Designing a nanobody against the ribosomal silencing factor RsfS

The target is RsfS from the Terrabacteria group, possibly one domain of it: MKLLKTIVSAIDDGKAEDIKVLDMNNVSPLVDYMVLATGRSDRQVQALVTRVKKAVTENGFDIKHIEGNQMNLWVLVDCKDIIVHVFQEDERVKYNLESLWADVPRLQVDDILE

The starting nanobody, numbered sequentially like the target: QVQLQESGGGLVQAGGSLRLSCAAAGRNLNRYAIGWFRQAPGKEREFVGTMIWIDGSTYYADSVKGRFIISRDNAKNTVYLQMNSLKPEDTAVYYCAAILILLIFTGRYEYWGQGTQVTVSS

Backbone model:
């Protein structure tokens, strides 16, 4: 999918850590994929969000909404069928994503980027 | 899949209090936040507040902040909406709804209860 590749490429180019792509098709009727990425600092979180926004809009796709929590340590980019989550490193641990979402299928980043 | 059932609605005088309950059933409830919405006749549905199940964090609309309190009972899988200092403009059908925590900023609530009527007389 062109949009998914656009997003994952932008995040990977921004040197995000721990990139995960969750296949939400059997989990939620509202979205197809969630892309999770980690920035080491609040500044890298903002840089990654800016990279995603630029890449998505320059490739002709719409962004419905961008919002973060109070400290902007977790920022969500709503690209309609694909939701992008950029977390600061410590904030990501708070939501226990690896355990809580362990049984949700993953796509391999390398497969998306090829 | 999450099933939600509201209860506790009724008639109350202005200035009074009422507590609504939202009983939740389903798998992986920790992935969800439980939100409260209300809809007055002829108006659009309005966000009231939400609670993230896993850690109990709460968020409120400005119109109810300080008057409404969301709490939970994990043993009963139930979320409560304590409504204090009620005003006639709080009259509405109140709904509880579930949203995946990773979707919380999108407002895309997936599962809804049937609603409970709250009427505040002047």

All structures and effects described here are predictions from a model, and none has been checked by experiment.

The first round makes the change L102T in CDR3 of the starting nanobody, which serves as the reference. The variant is predicted to bind much more weakly. In the reference, Leu102 rests against the target's Met34, Trp74, His85, Leu97 and Trp101, and its backbone forms a hydrogen bond to His85. With threonine, no reliable pose emerges. Threonine branches close to the backbone, which might be awkward where the main chain meets a target strand, but this is conjecture. Leu102 stays.

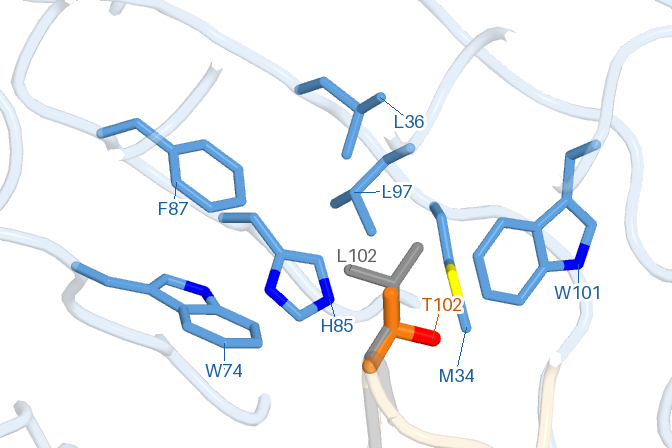
L102T near the target's Met34, Trp74, His85 and Trp101, with the old side chain gray, the new one orange and target residues blue. Each close-up shows one of several predicted models, with close polar atoms joined by dashes; the text goes by what most predictions agree on, which may be fewer bonds.

Round 2 tests F105L, also in CDR3, and predicted binding is about unchanged. The ring of Phe105 lies across the target's Glu67, Gly68, Asn69, Trp74 and Leu76; the smaller leucine reaches only Glu67, Trp74 and Leu76. Elsewhere, binder Leu102 loses its hydrogen bond, while binder Ile104 and Tyr111 gain contacts with the target's Trp74 and Pro29, respectively. The gains may offset the losses. The reference is kept.

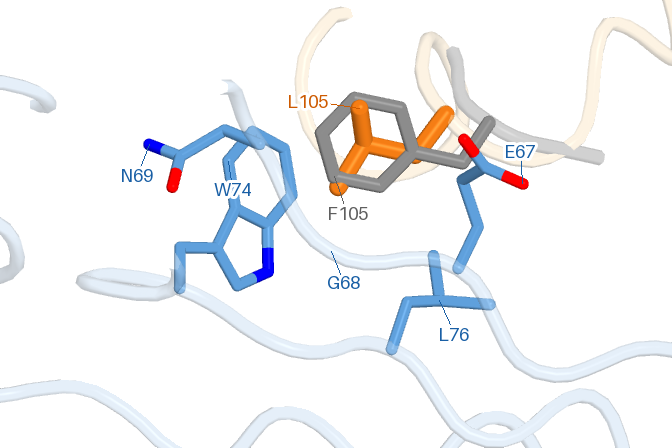
F105L beside the target's Glu67, Gly68, Asn69, Trp74 and Leu76.

Round 3 combines L102S+R108G in CDR3, which the calculation neither favors nor disfavors. Ser102 keeps the backbone bond to the target's His85, but packs only against Met34 and Trp101. Glycine gives up Arg108's salt bridge to target Asp78 and its hydrogen bonds to the backbone of Leu30 and Lys80, while removing a positive charge near Lys64. The pose shifts, bringing CDR2 against the target's Tyr95 and Leu100, perhaps in compensation. Neither change is retained.

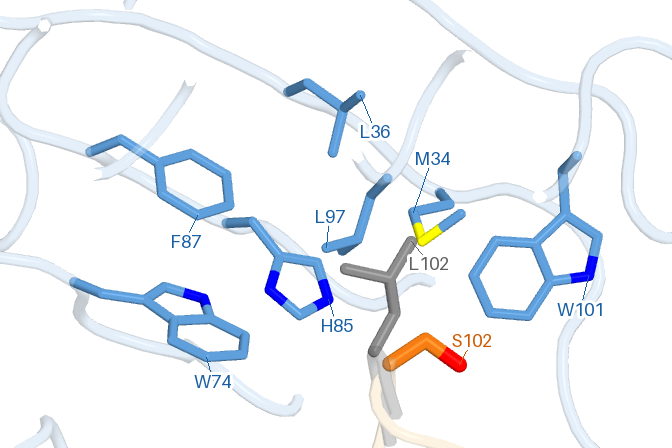
L102S among the target's Met34, Trp74, His85, Leu97 and Trp101.

In round 4, D55E+I101R gives a far poorer predicted binder. In the reference, Asp55 of CDR2 only grazes the target's Lys94, and Ile101 of CDR3 lightly brushes Trp74 and Trp101. The variant cannot be placed with confidence. A charged arginine could be costly among these aromatic rings, although its effect cannot be separated from that of the longer acid at position 55. Both changes are dropped.

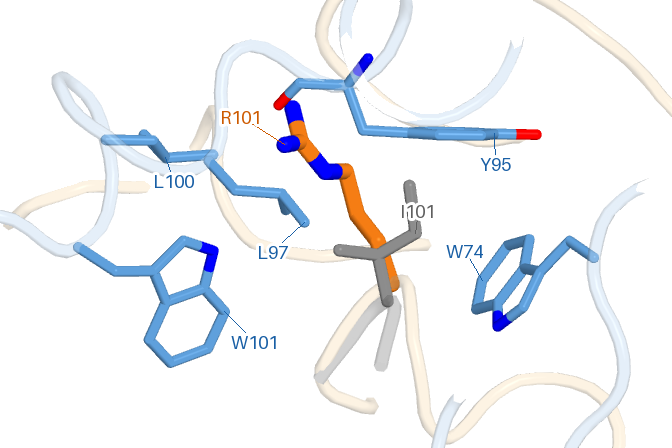
I101R, with the variant laid onto the earlier design's pose, near the target's Trp74, Tyr95, Leu97, Leu100 and Trp101.

Round 5 introduces R31E in CDR1, and the nanobody is predicted to bind more weakly. Arg31 forms a salt bridge with the target's Asp103, hydrogen-bonds to the backbone of its Leu100, and lies along Leu100 and Trp101. Glutamate retains only the packing against Leu100. The likely cost is the loss of both polar interactions, since an acid can neither pair with aspartate nor donate a hydrogen bond to a backbone carbonyl. Arg31 remains.

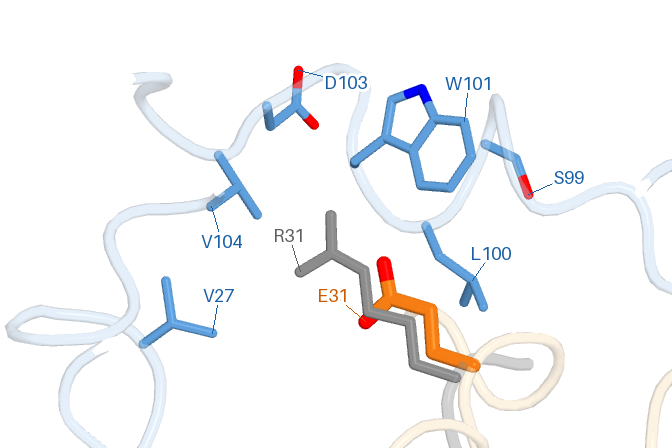
R31E next to the target's Leu100, Trp101 and Asp103.

The change in round 6, I104T in CDR3, is disfavored by the calculation. Ile104 makes only glancing contact with the target's Trp74, and threonine makes no lasting contact at all. So small a difference hardly explains the result; isoleucine may also help shape the loop. It is left in place.

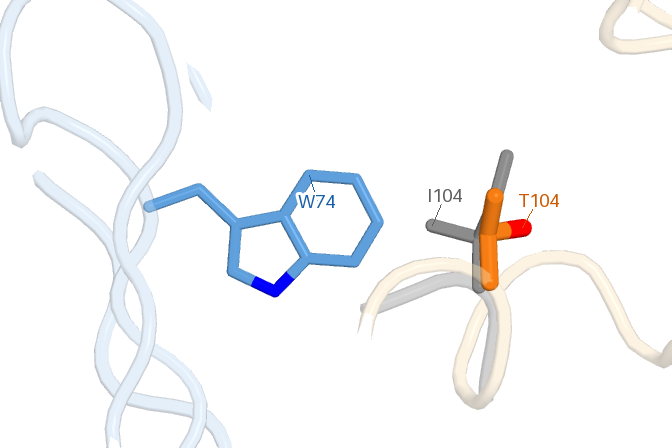
I104T beside the target's Trp74.

Round 7 pairs R31S+L103Y, and predicted binding is much weaker. No dependable pose is found. Serine lacks the charge and reach that let Arg31 pair with the target's Asp103. In CDR3, tyrosine brings a large ring and a hydroxyl to where Leu103 fits against the target's nonpolar Val31, Met34 and Ile83. Either change could be responsible, and both are discarded.

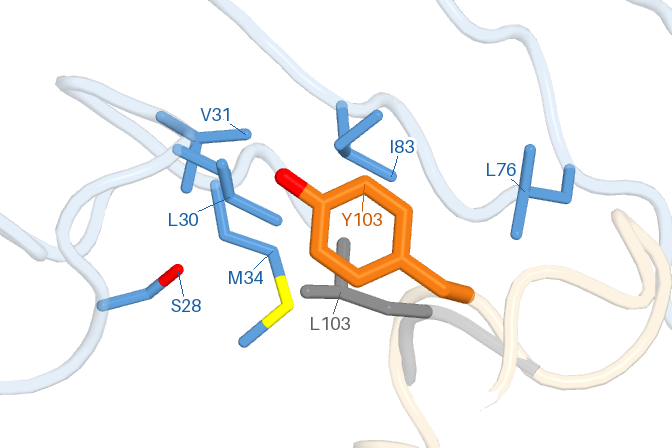
L103Y near the target's Val31, Met34, Leu76 and Ile83.

With R31Y+T106L, round 8 yields a poorer predicted binder. Tyr31 packs against the target's Val27, Leu100, Trp101 and Val104, but lacks arginine's salt bridge and hydrogen bond. In CDR3, Leu106 keeps threonine's contacts with target Leu76 and Asp78 and adds His65, while binder Arg108 loses its bond to the backbone of target Lys80. The extra packing apparently fails to repay the lost polar interactions, though the two changes cannot be judged separately. The reference stands.

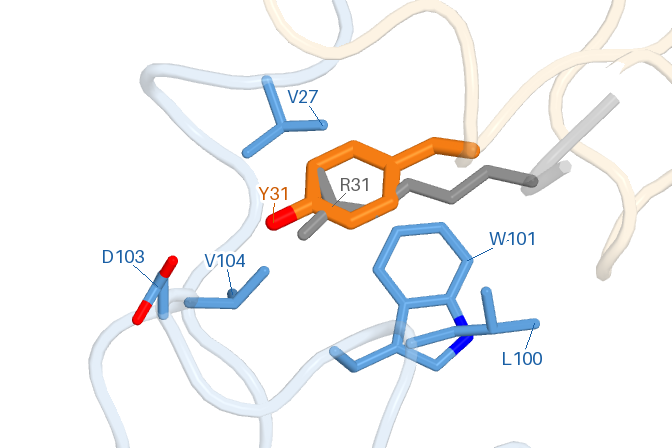
R31Y against the target's Val27, Leu100, Trp101, Asp103 and Val104.

Round 9 tests D55E+L102K, a pair strongly disfavored by the calculation. The model again finds no convincing arrangement of the two proteins. Lysine would put a charge into the largely nonpolar hollow lined by the target's Met34, Leu97 and Trp101, a plausible penalty. However, Glu55 is also present in the round 4 variant, so it cannot be excluded as a cause. Neither change is kept.

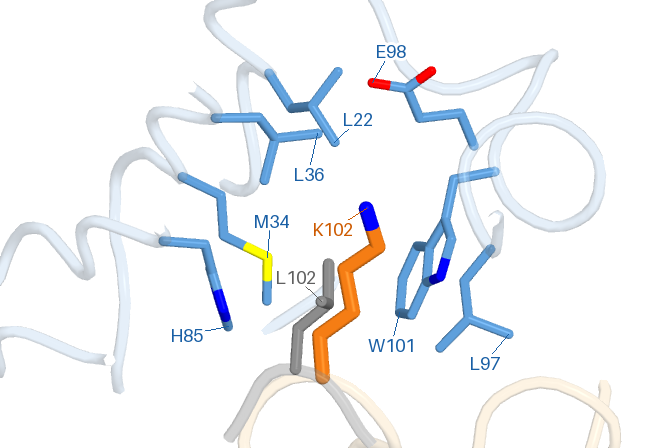
L102K among the target's Met34, His85, Leu97, Glu98 and Trp101.

In round 10, L102G is predicted to bind more tightly. Glycine gives up all of leucine's packing yet preserves the backbone hydrogen bond to the target's His85. New contacts appear elsewhere: binder Ile54 meets target Tyr95, binder Ile101 meets target Leu100, and the backbone of binder Phe105 bonds to target His65. The binder's own Leu100 leaves target Trp101. Removing the side chain may let the loop settle more comfortably against the target's strands. This variant becomes the reference.

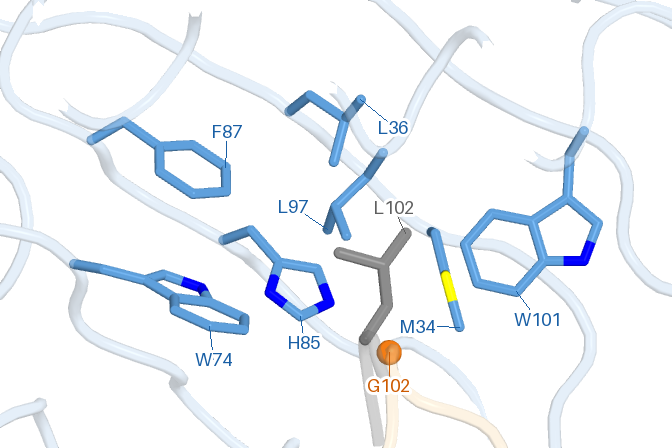
L102G near the target's Met34, Trp74, His85, Leu97 and Trp101.

Round 11 adds F105R+R108T to this reference, and the result is a much poorer predicted binder. It has no trustworthy pose. Arginine replaces the ring that covers the target's Trp74 and Leu76, while threonine cannot reproduce Arg108's salt bridge to target Asp78. Because round 3 tolerates losing Arg108, suspicion falls more on position 105, although that comparison involves a different background. Both changes are set aside.

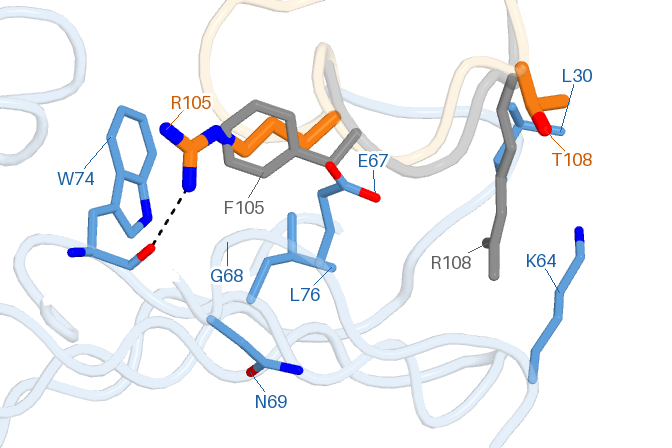
F105R+R108T near the target's Leu30, Lys64, Glu67, Trp74 and Leu76.

Round 12 makes D55N+G102F, and the calculation favors it. Phe102 keeps the backbone bond to the target's His85 and packs against Met24, Val31, Met34, Ile83 and Trp101, a nonpolar group well suited to an aromatic ring. In the reference, Asp55 forms a salt bridge with target Lys94 and a hydrogen bond to Tyr95; Asn55 simply leans on Tyr95.

Around these changes, binder Ile52 gains contact with the target's Trp74 and Tyr95, and binder Ser57 hydrogen-bonds to Tyr95, while the contacts that binder Ile54 and Ile101 gained in round 10 lapse. Filling the hollow is an appealing explanation, but neither change is tested alone. Both are carried forward as the new reference.

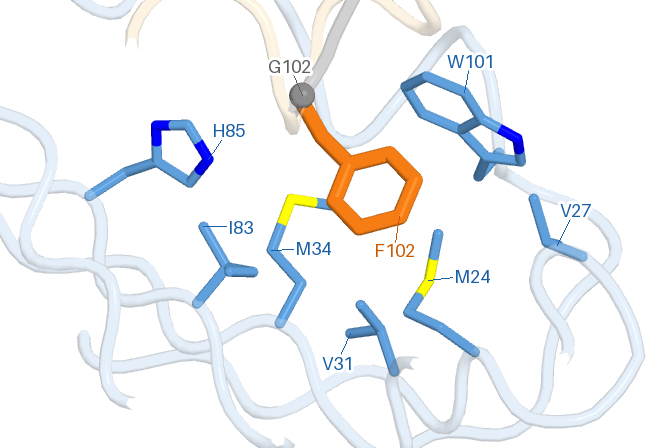
G102F among the target's Met24, Val31, Met34, Ile83, His85 and Trp101.

The round 13 variant, N55D+I101A, is predicted to bind far more weakly. Asp55 recovers the salt bridge with the target's Lys94, but binder Asn55's packing and Ser57's hydrogen bond to target Tyr95 are gone. Ile101, which in this reference sits against the target's Trp74, Leu97 and Trp101, gives way to an alanine that scarcely reaches Trp74. Lost hydrophobic packing probably contributes, and the restored salt bridge does not rescue the pair. The reference is unchanged.

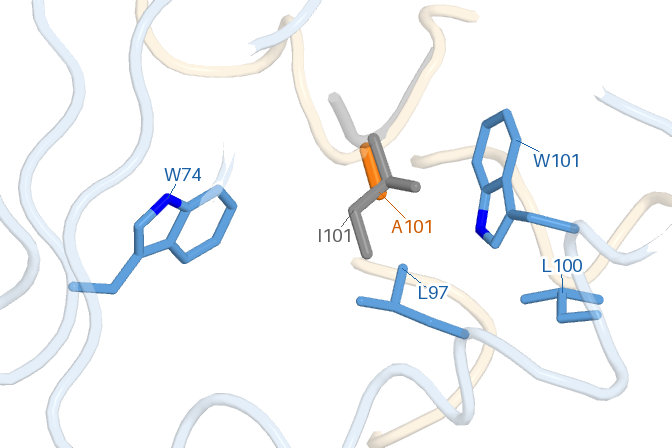
I101A beside the target's Trp74, Leu97, Leu100 and Trp101.

Round 14 alters CDR2 with I52R+Y59E, giving a poorer predicted binder. Arg52 still touches the target's Tyr95 but loses isoleucine's contact with Trp74. Glu59 keeps neither tyrosine's packing on target Asn69 nor its hydrogen bond to Tyr95. Binder Asn55 and Ser57 also lose their interactions with Tyr95, suggesting that together the charged residues loosen the arrangement around this ring. Ile52 and Tyr59 are retained.

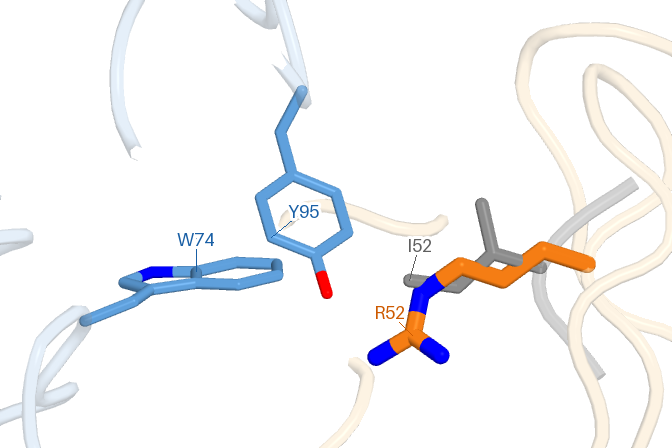
I52R next to the target's Trp74 and Tyr95.

Round 15 returns to F105L, and this time the calculation disfavors it. Leucine touches the same target residues as phenylalanine, but the backbone hydrogen bond to His65 disappears. Binder Ile52 also leaves target Trp74, and binder Asn55 and Ser57 lose their hold on Tyr95. All of these interactions arose after round 2, which may explain why a previously neutral change now has a cost. Phe105 stays.

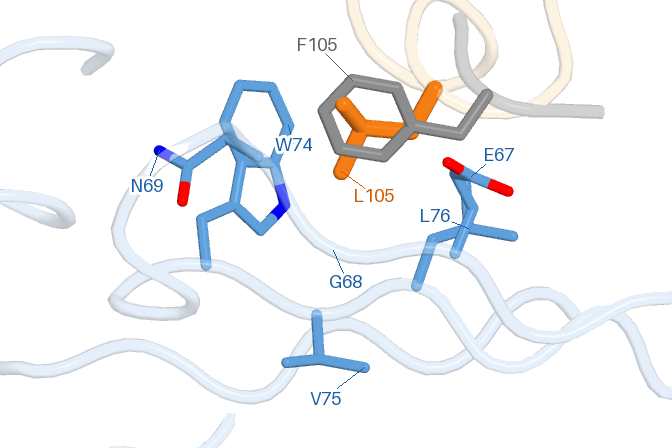
F105L along the target's Glu67, Gly68, Asn69, Trp74 and Leu76.

In round 16, I101L+L103I leaves predicted binding essentially as it was. Leu101 keeps contact with the target's Trp74 and Leu97, though not Trp101, and Ile103 rests on target Ile83 as leucine does. Both changes preserve size and hydrophobicity, which seem to matter more here than the exact branching. With no clear gain, the reference is kept.

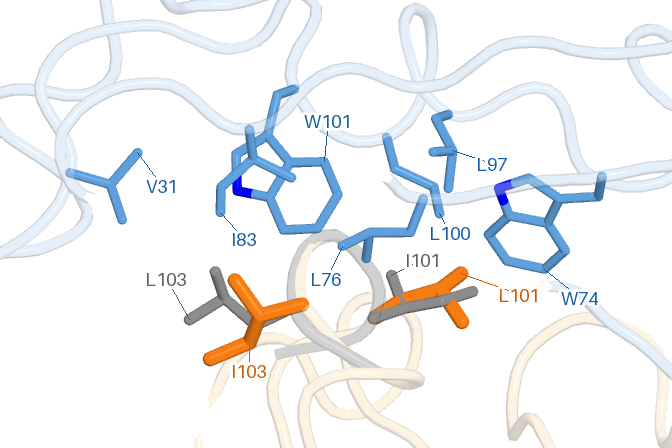
I101L+L103I near the target's Trp74, Ile83, Leu97 and Trp101.

Round 17 tries I54L+F105N, and the variant is strongly disfavored by the calculation. No credible pose is obtained. The change at Ile54, which touches the target's Leu100, is conservative, whereas asparagine puts a small polar group in place of the ring over target Trp74 and Leu76. The latter is the likelier cause, in keeping with round 11, though it is not isolated. Neither change is adopted.

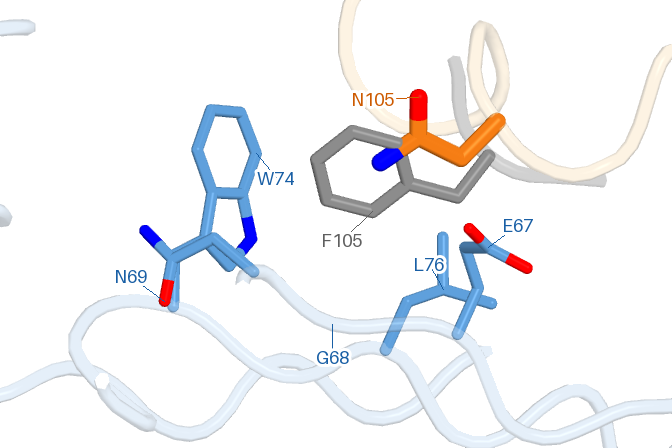
F105N by the target's Glu67, Gly68, Asn69, Trp74 and Leu76.

Round 18 makes T106H, which is predicted to bind much more weakly. Thr106 sits against the target's Leu76 and Asp78, whereas histidine finds no persistent contact. Its rigid ring may fit this spot poorly, but the contacts alone do not account for so large an effect. Thr106 is kept.

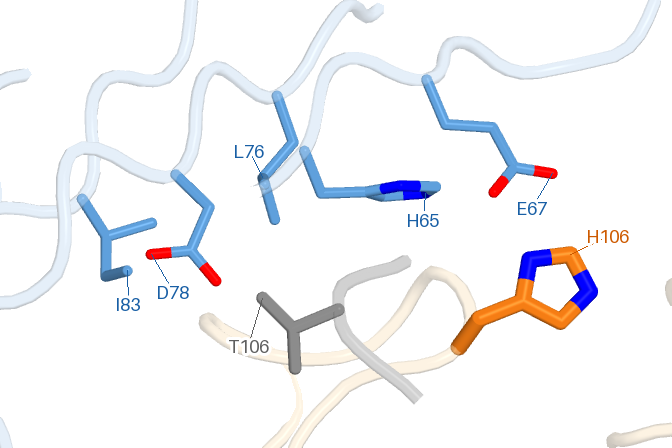
T106H near the target's His65, Glu67, Leu76, Asp78 and Ile83.

The best design overall is the reference from round 12, which differs from the start by D55N+L102F. It has a confidently modelled interface and is a far better predicted binder than the starting nanobody.

Its sequence is: QVQLQESGGGLVQAGGSLRLSCAAAGRNLNRYAIGWFRQAPGKEREFVGTMIWINGSTYYADSVKGRFIISRDNAKNTVYLQMNSLKPEDTAVYYCAAILIFLIFTGRYEYWGQGTQVTVSS

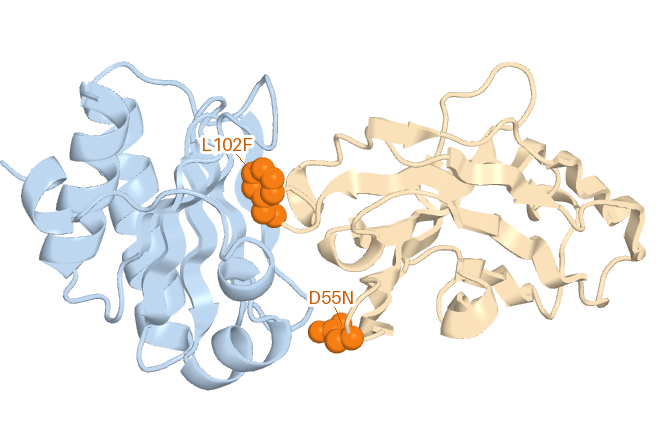
The whole final complex, with the target pale blue, the binder pale orange and the side chains that differ from the start shown as orange spheres.

Against RsfS, the predictions favor a hydrophobic CDR3 held by backbone hydrogen bonds from binder positions 102 and 105 to the target's His85 and His65. The best design fills the hollow by target Met34 and Trp101 with Phe102, although glycine also improves on the original leucine, so bulk is not essential there. Phenylalanine is preferred at binder position 105, over the target's Trp74 and Leu76. Positions 101 and 103 suit leucine or isoleucine, position 104 suits isoleucine, and position 106 suits the compact threonine.

Outside CDR3, the predictions favor arginine at binder position 31, opposite the target's Asp103, and the uncharged CDR2 group of Ile52, Asn55, Ser57 and Tyr59 around the target's Tyr95. Salt bridges from binder positions 55 and 108 appear dispensable, since the best design has neither. The binder changes to avoid are threonine at 102 or 104, histidine at 106, glutamate at 31, and leucine at 105 in the final background. On the less direct evidence of paired changes, the predictions also argue against charges at 52, 59, 101, 102 and 105, alanine at 101, tyrosine at 103 and asparagine at 105.